# Redesigning a minibinder against a green algal Fe2OG dioxygenase

The target was an Fe2OG dioxygenase domain-containing protein from Chlorophyta, and the sequence used may represent just one domain. Its binding site was broad, covering several strands, a short helix near the N-terminus and the adjoining loops.

Target sequence: MQPQDGGFSPAVRDLLYERTGVDYDSCLINFYEDGKCGMRYHVDPLYGKWTPHQAVVSLGDTRTFIFREISDYDSRWLYRVSNGDMVHMFGDCQDRLQHCIRVERRADDAGPRMSLVFKQRIRGEDGAFLLP

Starting binder, 70 residues: MVRQIDLSALPSPSPSAGYSEEDVEDDGEPIVTGDRPAIWRIPRARLERALGISTADLIARAREELAAEQ

Computed backbone of the complex, before any changes:
């Protein structure tokens, strides 16, 4: 699953830069229709293409976002991500932690949610993206 | 089931999306530092202005796109 190039305004980029210090250049959107929609624990691999920076902005209903240590699944913590919350992952996050959106007990335990996942491509010496 | 939406299919926000005195700094709660990801709260009005579309309208668009794929 690859994020899309462009398609978000300078205003969004500046908002993200203000908080993370990162100029994001790519965004993808995930839609969670109801409480039975979720994502199992995973990492977002960098593929030698992405810097470690990722900002996940939540829109819509509140869901439970959980991180856990790959080395110890009992080491985990939960966030209630509501409309407007941004999770900034960086450093060795994708090498050390998995994350998920917990599936709720029933479909009507949550309304619709979107996540906007912002990523940054690695650039070479000439300022162009290192990989396509 | 989680569906990925093609961002290019959504409306592009206006570059002049409004400035207002309600555009104060994000007052989201900081996350304890160290080796954990950071979490911030973006005020709803500021986020929707930057996106150029309300959360409700974005959700309606996502449903339209998914219905067209079906």
């Amino acid at each position: 699953m690859q994020p899309q190039d462009g398609g978000f305004s300078p205003a969004v980029r500046d908002l993200l830069y203000e908080r993370t210090g990162v100029d994001y250049d790519s965004c993808l959107i995930n839609f969670y229709e109801d409480g039975k929609c979720g994502m199992r624990y995973h990492v977002d691999p960098l593929y030698g293409k992405w810097t470690p920076h990722q900002a996940v902005v939540s829109l819509g209903d509140t869901r439970t976002f959980i991180f856990r240590e790959i080395s110890d699944y009992d080491s985990r913590w939960l966030y209630r991500v509501s409309n407007g919350d941004m999770v900034h992952m960086f450093g060795d996050c994708q090498d050390r932690l998995q994350h998920c959106i917990r599936v709720e007990r029933r479909a009507d335990d949550a309304g619709p949610r979107m996540s906007l996942v912002f990523k940054q491509r690695i650039r070479g010496e000439d300022g162009a993206f290192l990989l396509p | 089931m989680v569906r990925q939406i093609d961002l290019s299919a959504l409306p592009s926000p206006s570059p002049s999306a409004g400035y207002s005195e309600e555009d104060v700094e994000d007052d989201g709660e900081p996350i304890v530092t160290g080796d954990r990801p950071a979490i911030w709260r973006i005020p709803r009005a500021r986020l929707e202005r930057a996106l150029g579309i309300s959360t409700a309208d974005l959700i309606a668009r996502a449903r339209e796109e998914l219905a067209a794929e079906q």

The starting binder made backbone hydrogen bonds in two main regions. Its N-terminal loop ran alongside target I29 and F31, while its second strand paired with target G84, M86 and H88. Its first helix lay against target V12, L15 and L59, and its second against target F31 and M114.

All structures were computed, and each outcome reflects how a prediction model scored the interface, with nothing measured. Each design made one replacement in the running best, initially the starting binder.

## Design 1: D6S

D6S was predicted to be strongly beneficial. In the binder's N-terminal loop, the aspartate had made no consistent target contact, and the serine only grazed target I29. Elsewhere, binder L10 reached target I29 and binder V32 reached target Y79, while binder Q4 left target L28 and binder D35 lost its salt bridge to target R96. A small, uncharged residue may have helped the loop settle against a hydrophobic strand, although its own contacts hardly explained so large a gain. This design became the running best.

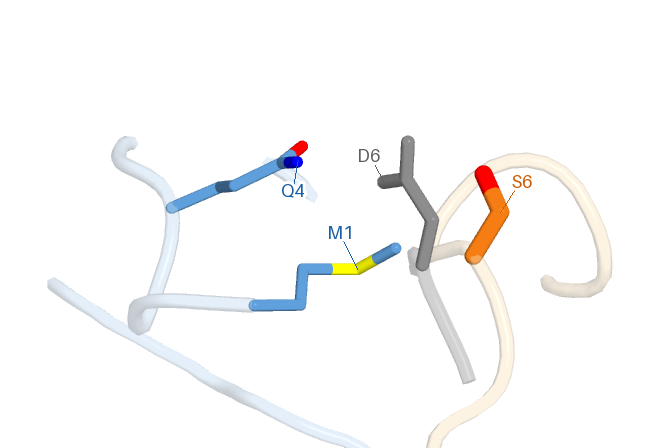
The D6S replacement near target M1 and Q4, with the old side chain in gray, the new one in orange and target residues in blue. The close-ups each come from a single predicted structure, whose polar contacts are dashed; the description keeps to bonds found in a majority of the models.

## Design 2: T33L

Predicted affinity fell sharply with T33L. The threonine, in the binder's first strand, had no stable contact with the target, whereas leucine leaned against target Y79. However, binder V32 lost its hold on that same tyrosine, and binder D35 lost a backbone hydrogen bond to target R96. The leucine seemed to displace its neighbour, and giving up a beta-branched residue may also have unsettled the strand. Threonine was retained.

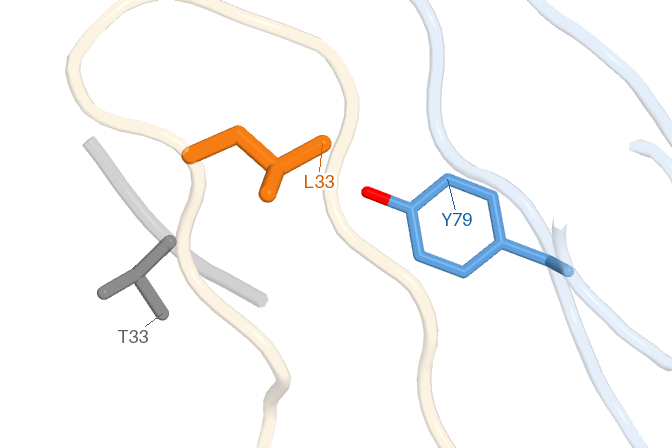
The T33L replacement beside target Y79.

## Design 3: L10M

L10M was inferior to the running best by the score. The binder's loop leucine had rested on target I29, but methionine merely brushed target G7. Contacts also disappeared between binder L7 and target C27, and between the binder's helices and target V57 and M114. The more flexible side chain was probably a poorer anchor for the loop, and it was not kept.

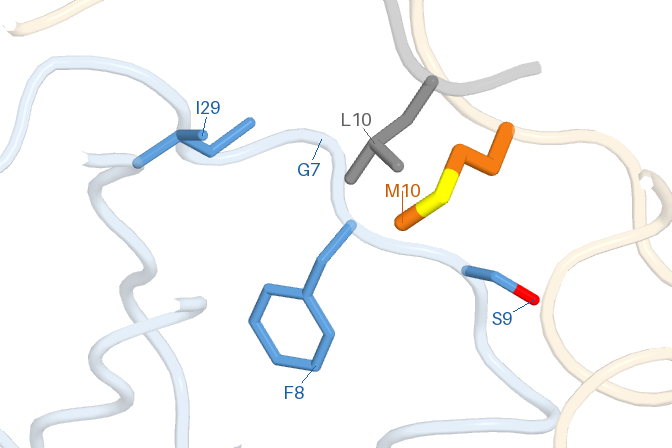
The L10M replacement with target G7, F8, S9 and I29.

## Design 4: L10I

At the same position, L10I was predicted to be strongly deleterious. Isoleucine lost the contact with target I29 and found no lasting substitute. The binder shifted, forming salt bridges from its D26 and D27 to target R102 and R76, respectively, while its I5 and L7 came away from target F31 and C27. Since methionine and isoleucine are both hydrophobic, leucine's particular shape appeared to matter here. Leucine stayed.

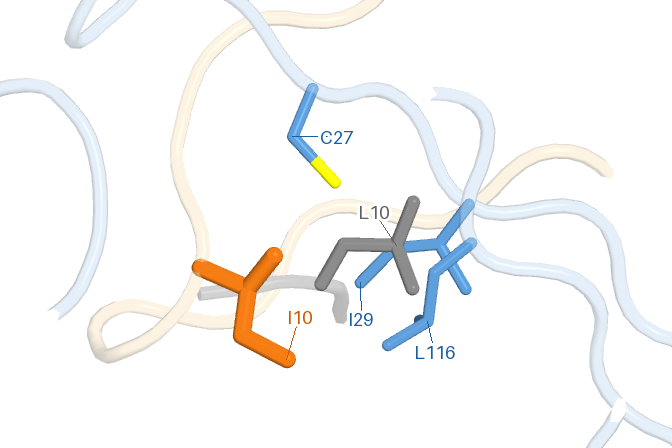
The L10I replacement with target C27, I29 and L116, showing the old binder laid onto the new pose.

## Design 5: T55S

T55S lowered predicted affinity. In the binder's second helix, threonine had both hydrogen-bonded to target N83 and nestled against target L59. Serine preserved the hydrogen bond but lost the leucine contact, with no other contact changing. That pointed to the missing methyl group as the cause, and the running best kept its threonine.

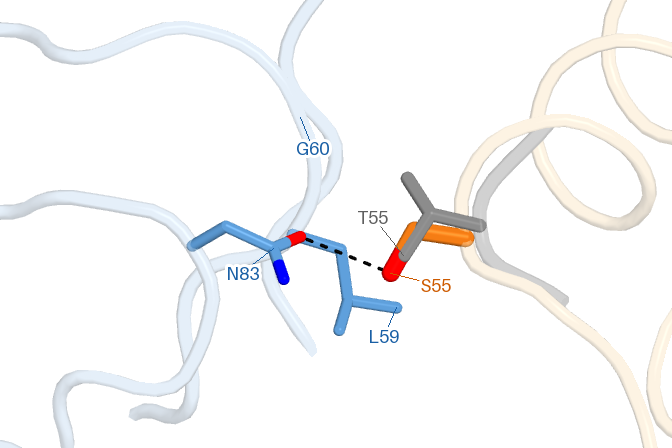
The T55S replacement with target L59, G60 and N83.

## Design 6: R63I

The score placed R63I below the running best. Further along the binder's second helix, arginine had lain against target F31 while forming a salt bridge with target E33. Isoleucine still met F31 and added target P112, but could not pair with the glutamate. Binder I59 and A62 also lost touch with target M114. The extra hydrophobic contact apparently did not make up for these losses, so arginine remained.

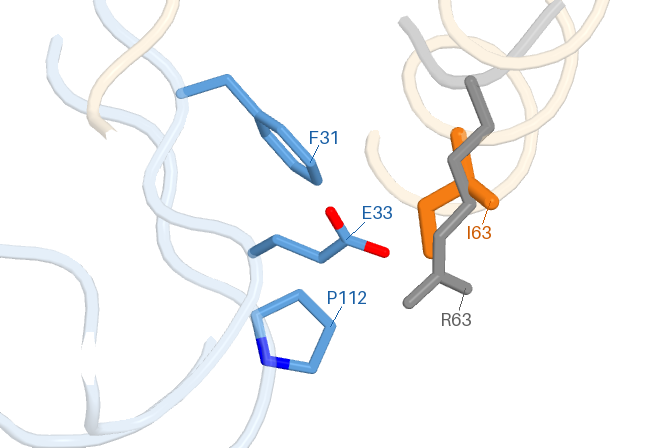
The R63I replacement with target F31, E33 and P112.

## Design 7: A38F

A38F brought a large drop in predicted affinity. This position in the binder's second strand made a backbone hydrogen bond with target H88, which phenylalanine preserved without adding a contact of its own. Farther away, binder L51 gained target F8, but binder T55 lost its hydrogen bond to target N83, and binder L7 and L47 left target C27 and V57. The bulky ring may have disturbed how the whole binder sat. It was not carried forward.

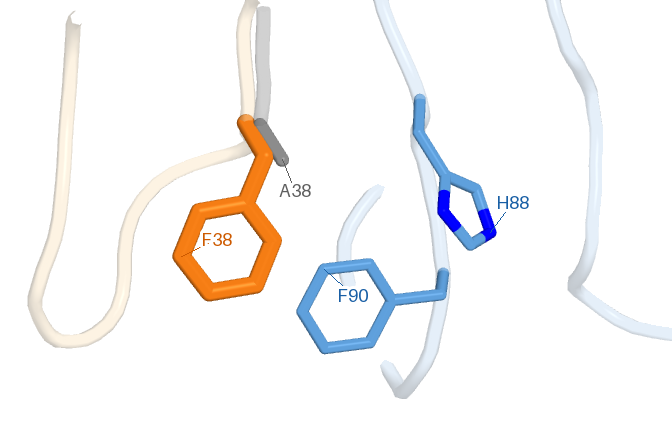
The A38F replacement with target H88 and F90.

## Design 8: R46E

R46E was far inferior by the score. In the binder's first helix, arginine had covered target L15 and formed a salt bridge with target E18, despite lying near the positive target R19. With glutamate, the model could not place the binder with confidence, so there were no reliable new contacts to compare. Repulsion from target E18 was a plausible cause, but remained an inference. The running best was unchanged.

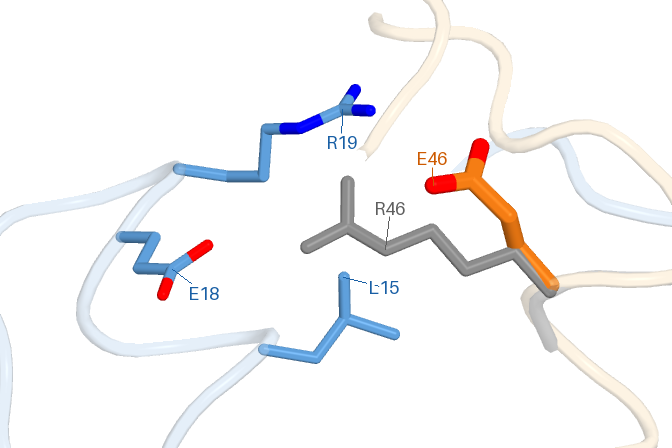
The R46E replacement with target L15, E18 and R19.

## Design 9: A62V

A62V was predicted to be deleterious. The alanine in the binder's second helix sat against target F31 and M114, and valine kept both while also reaching target I29. Binder Q4 gained contacts with target L28 and N30, but binder I5 lost target F31, binder L10 lost target I29 and binder V32 lost target Y79. Valine may have crowded the N-terminal loop off a surface it shared with the helix. Alanine was kept.

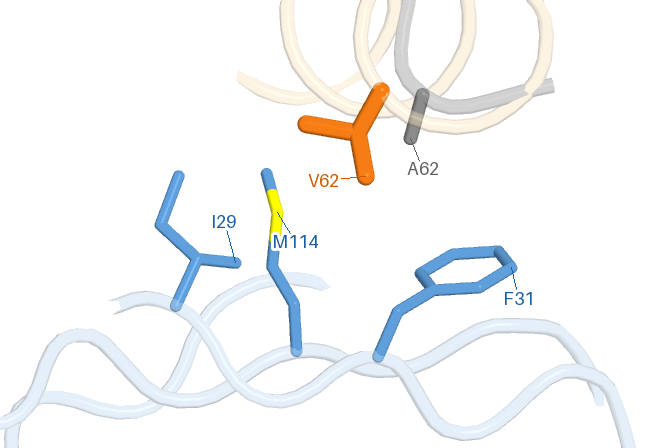
The A62V replacement with target I29, F31 and M114.

## Design 10: P37A

Predicted affinity rose substantially with P37A. At the start of the binder's second strand, proline had touched target F67, M89 and L97, and alanine retained only F67 and M89. The larger change was next door, where binder R36 left target W77 and formed a backbone hydrogen bond with target F90 and a salt bridge with target D92. Binder D35 lost its backbone hydrogen bond to target R96. Removing the proline ring probably freed the backbone to extend its pairing with the target. This became the running best, carrying D6S along with it.

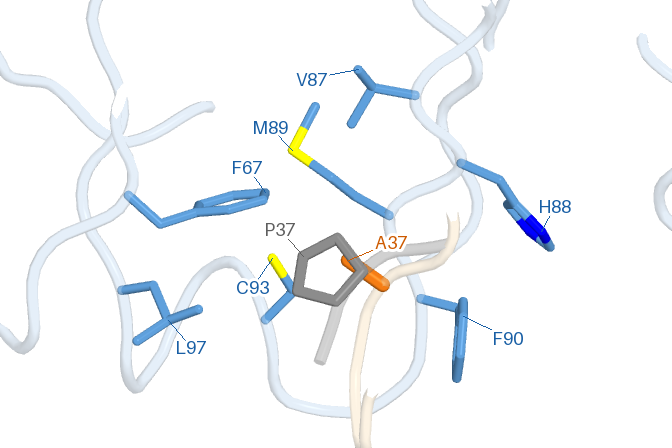
The P37A replacement with target F67, V87, H88, M89, F90, C93 and L97.

## Design 11: R36H

R36H was predicted to be neutral. Like arginine, histidine in this binder loop made the backbone hydrogen bond to target F90 and lay against target C93, R96 and L97. It exchanged the salt bridge to target D92 for a hydrogen bond and removed a like-charge approach to target R96. Those effects may have cancelled, or the backbone pairing may have mattered more than the charge. With no clear gain, arginine stayed.

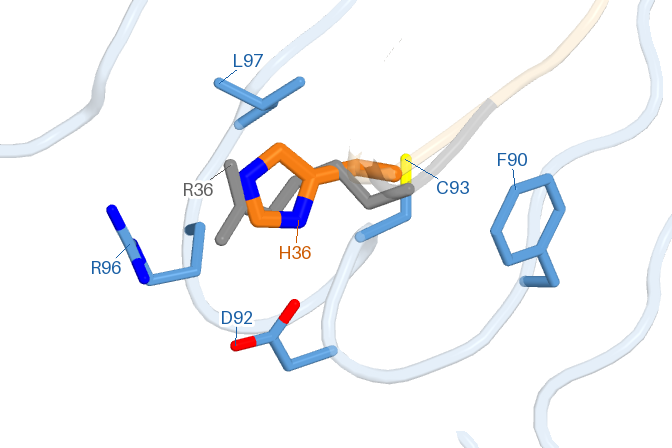
The R36H replacement with target F90, D92, C93, R96 and L97.

## Design 12: M1R

M1R left predicted affinity essentially unchanged. At the binder's N-terminus, methionine and arginine alike only skimmed target F31 and C37. Such a loosely engaged residue probably contributed little in either form, and the replacement was not adopted.

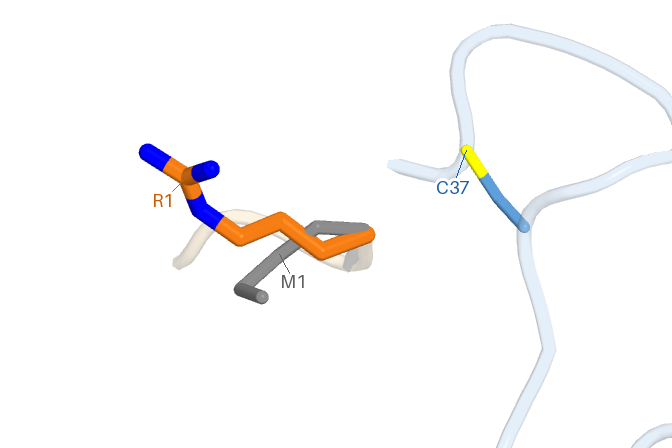
The M1R replacement beside target C37.

## Design 13: R46K

R46K scored about level with the running best. Lysine kept the first helix's contact with target L15 and remained near target R19, but did not reproduce arginine's salt bridge to target E18. That bridge therefore seemed dispensable. Taken with R46E, this suggested that a long, positive side chain suited the position, and that glutamate had cost more than a lost ion pair. Arginine was retained.

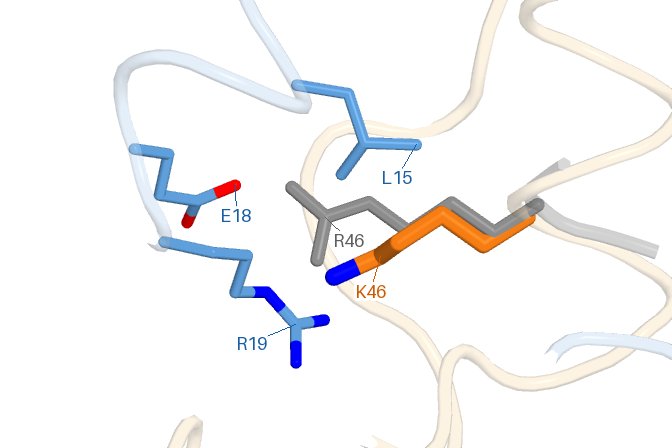
The R46K replacement with target L15, E18 and R19.

## Design 14: A38Y

With A38Y, predicted affinity fell. Tyrosine maintained the second strand's backbone hydrogen bond to target H88 and added a contact with target F90, while binder Q4 gained a hydrogen bond to the backbone of target M1. No contact was lost, so the contacts did not explain the decline. Still, phenylalanine had also done poorly here in the earlier background, suggesting that aromatic bulk was unwelcome. Alanine stayed.

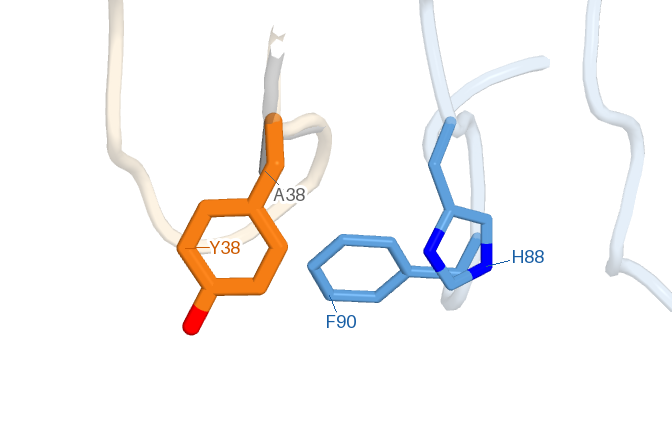
The A38Y replacement with target H88 and F90.

## Design 15: L51K

L51K proved inferior by the score. Leucine in the binder's first helix had fitted against target V12 and L59, whereas lysine made only glancing contact with them and with target F8. The binder's N-terminal loop gained backbone hydrogen bonds to target C27 and I29, but its L7 and L10 lost their hydrophobic contacts there. A charged side chain was probably a poor match for this nonpolar patch, and it was not kept.

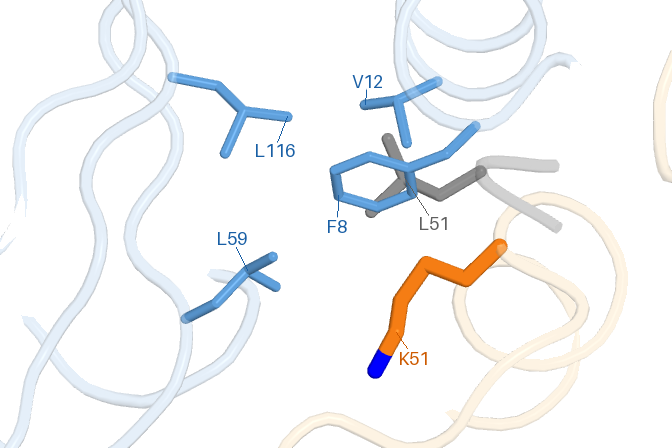
The L51K replacement with target F8, V12, L59 and L116.

## Design 16: L7I

L7I made no appreciable difference to predicted affinity. Isoleucine preserved the binder loop's contacts with target C27 and I29 and added target Q4 and G7. Unlike binder position 10, this one seemed to accept either branching pattern. The running best kept leucine.

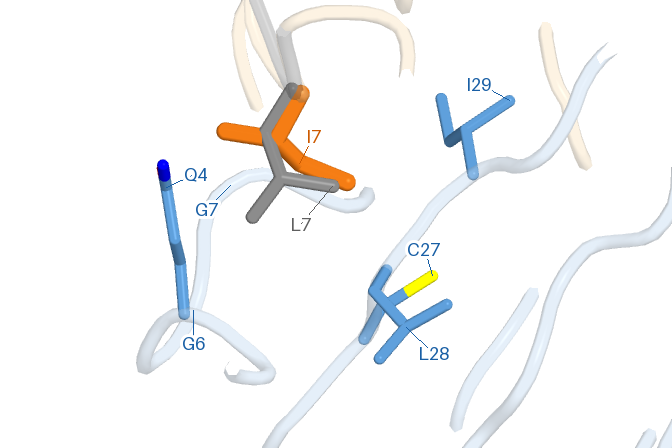
The L7I replacement with target Q4, G6, G7, C27, L28 and I29.

## The overall best

Design 10, combining D6S and P37A, was the best overall. It was far superior to the starting binder by the score, and its interface was modelled with confidence.

Final binder: MVRQISLSALPSPSPSAGYSEEDVEDDGEPIVTGDRAAIWRIPRARLERALGISTADLIARAREELAAEQ

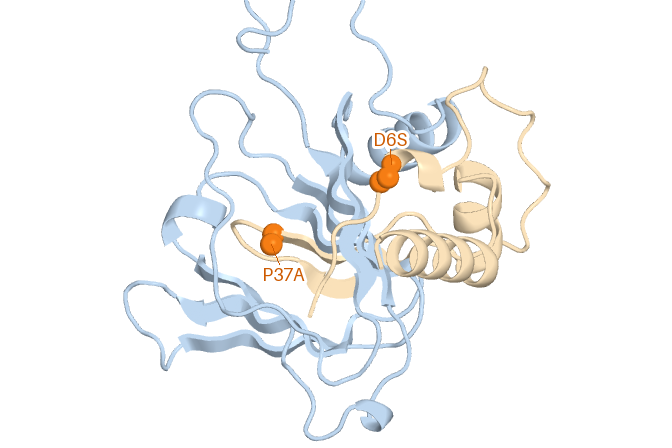
The whole final complex, with the target in pale blue, the binder in pale orange and the side chains that differ from the start as orange spheres.

## What this target wants from a binder

The predictions favored backbone pairing along two stretches of the target. Binder R3 and I5 paired with target F31 and I29, while binder R36, A38, W40 and I42 paired with target F90, H88, M86 and G84. Serine at binder position 6 and alanine at 37 appeared to help mainly by letting nearby residues engage. Arginine and histidine served equally well at 36.

Around this framework, the predictions favored closely fitted side chains on the binder: leucine or isoleucine at 7, leucine at 10 against target I29, and leucine at 51 against target V12 and L59. Threonine at 55 served both target L59 and N83. Arginine or lysine suited 46 near target E18, and arginine suited 63 between target F31 and E33. Binder I39, W40, I42, L47 and I59 supplied further hydrophobic contacts, though they were never varied.

The predictions disfavored aromatic rings at binder position 38, a negative charge at 46, lysine at 51, leucine at 33 and valine at 62. Larger hydrophobic side chains at 33 and 62 gained contacts while neighbours lost theirs, so added bulk was best avoided where another part of the binder already covered the target.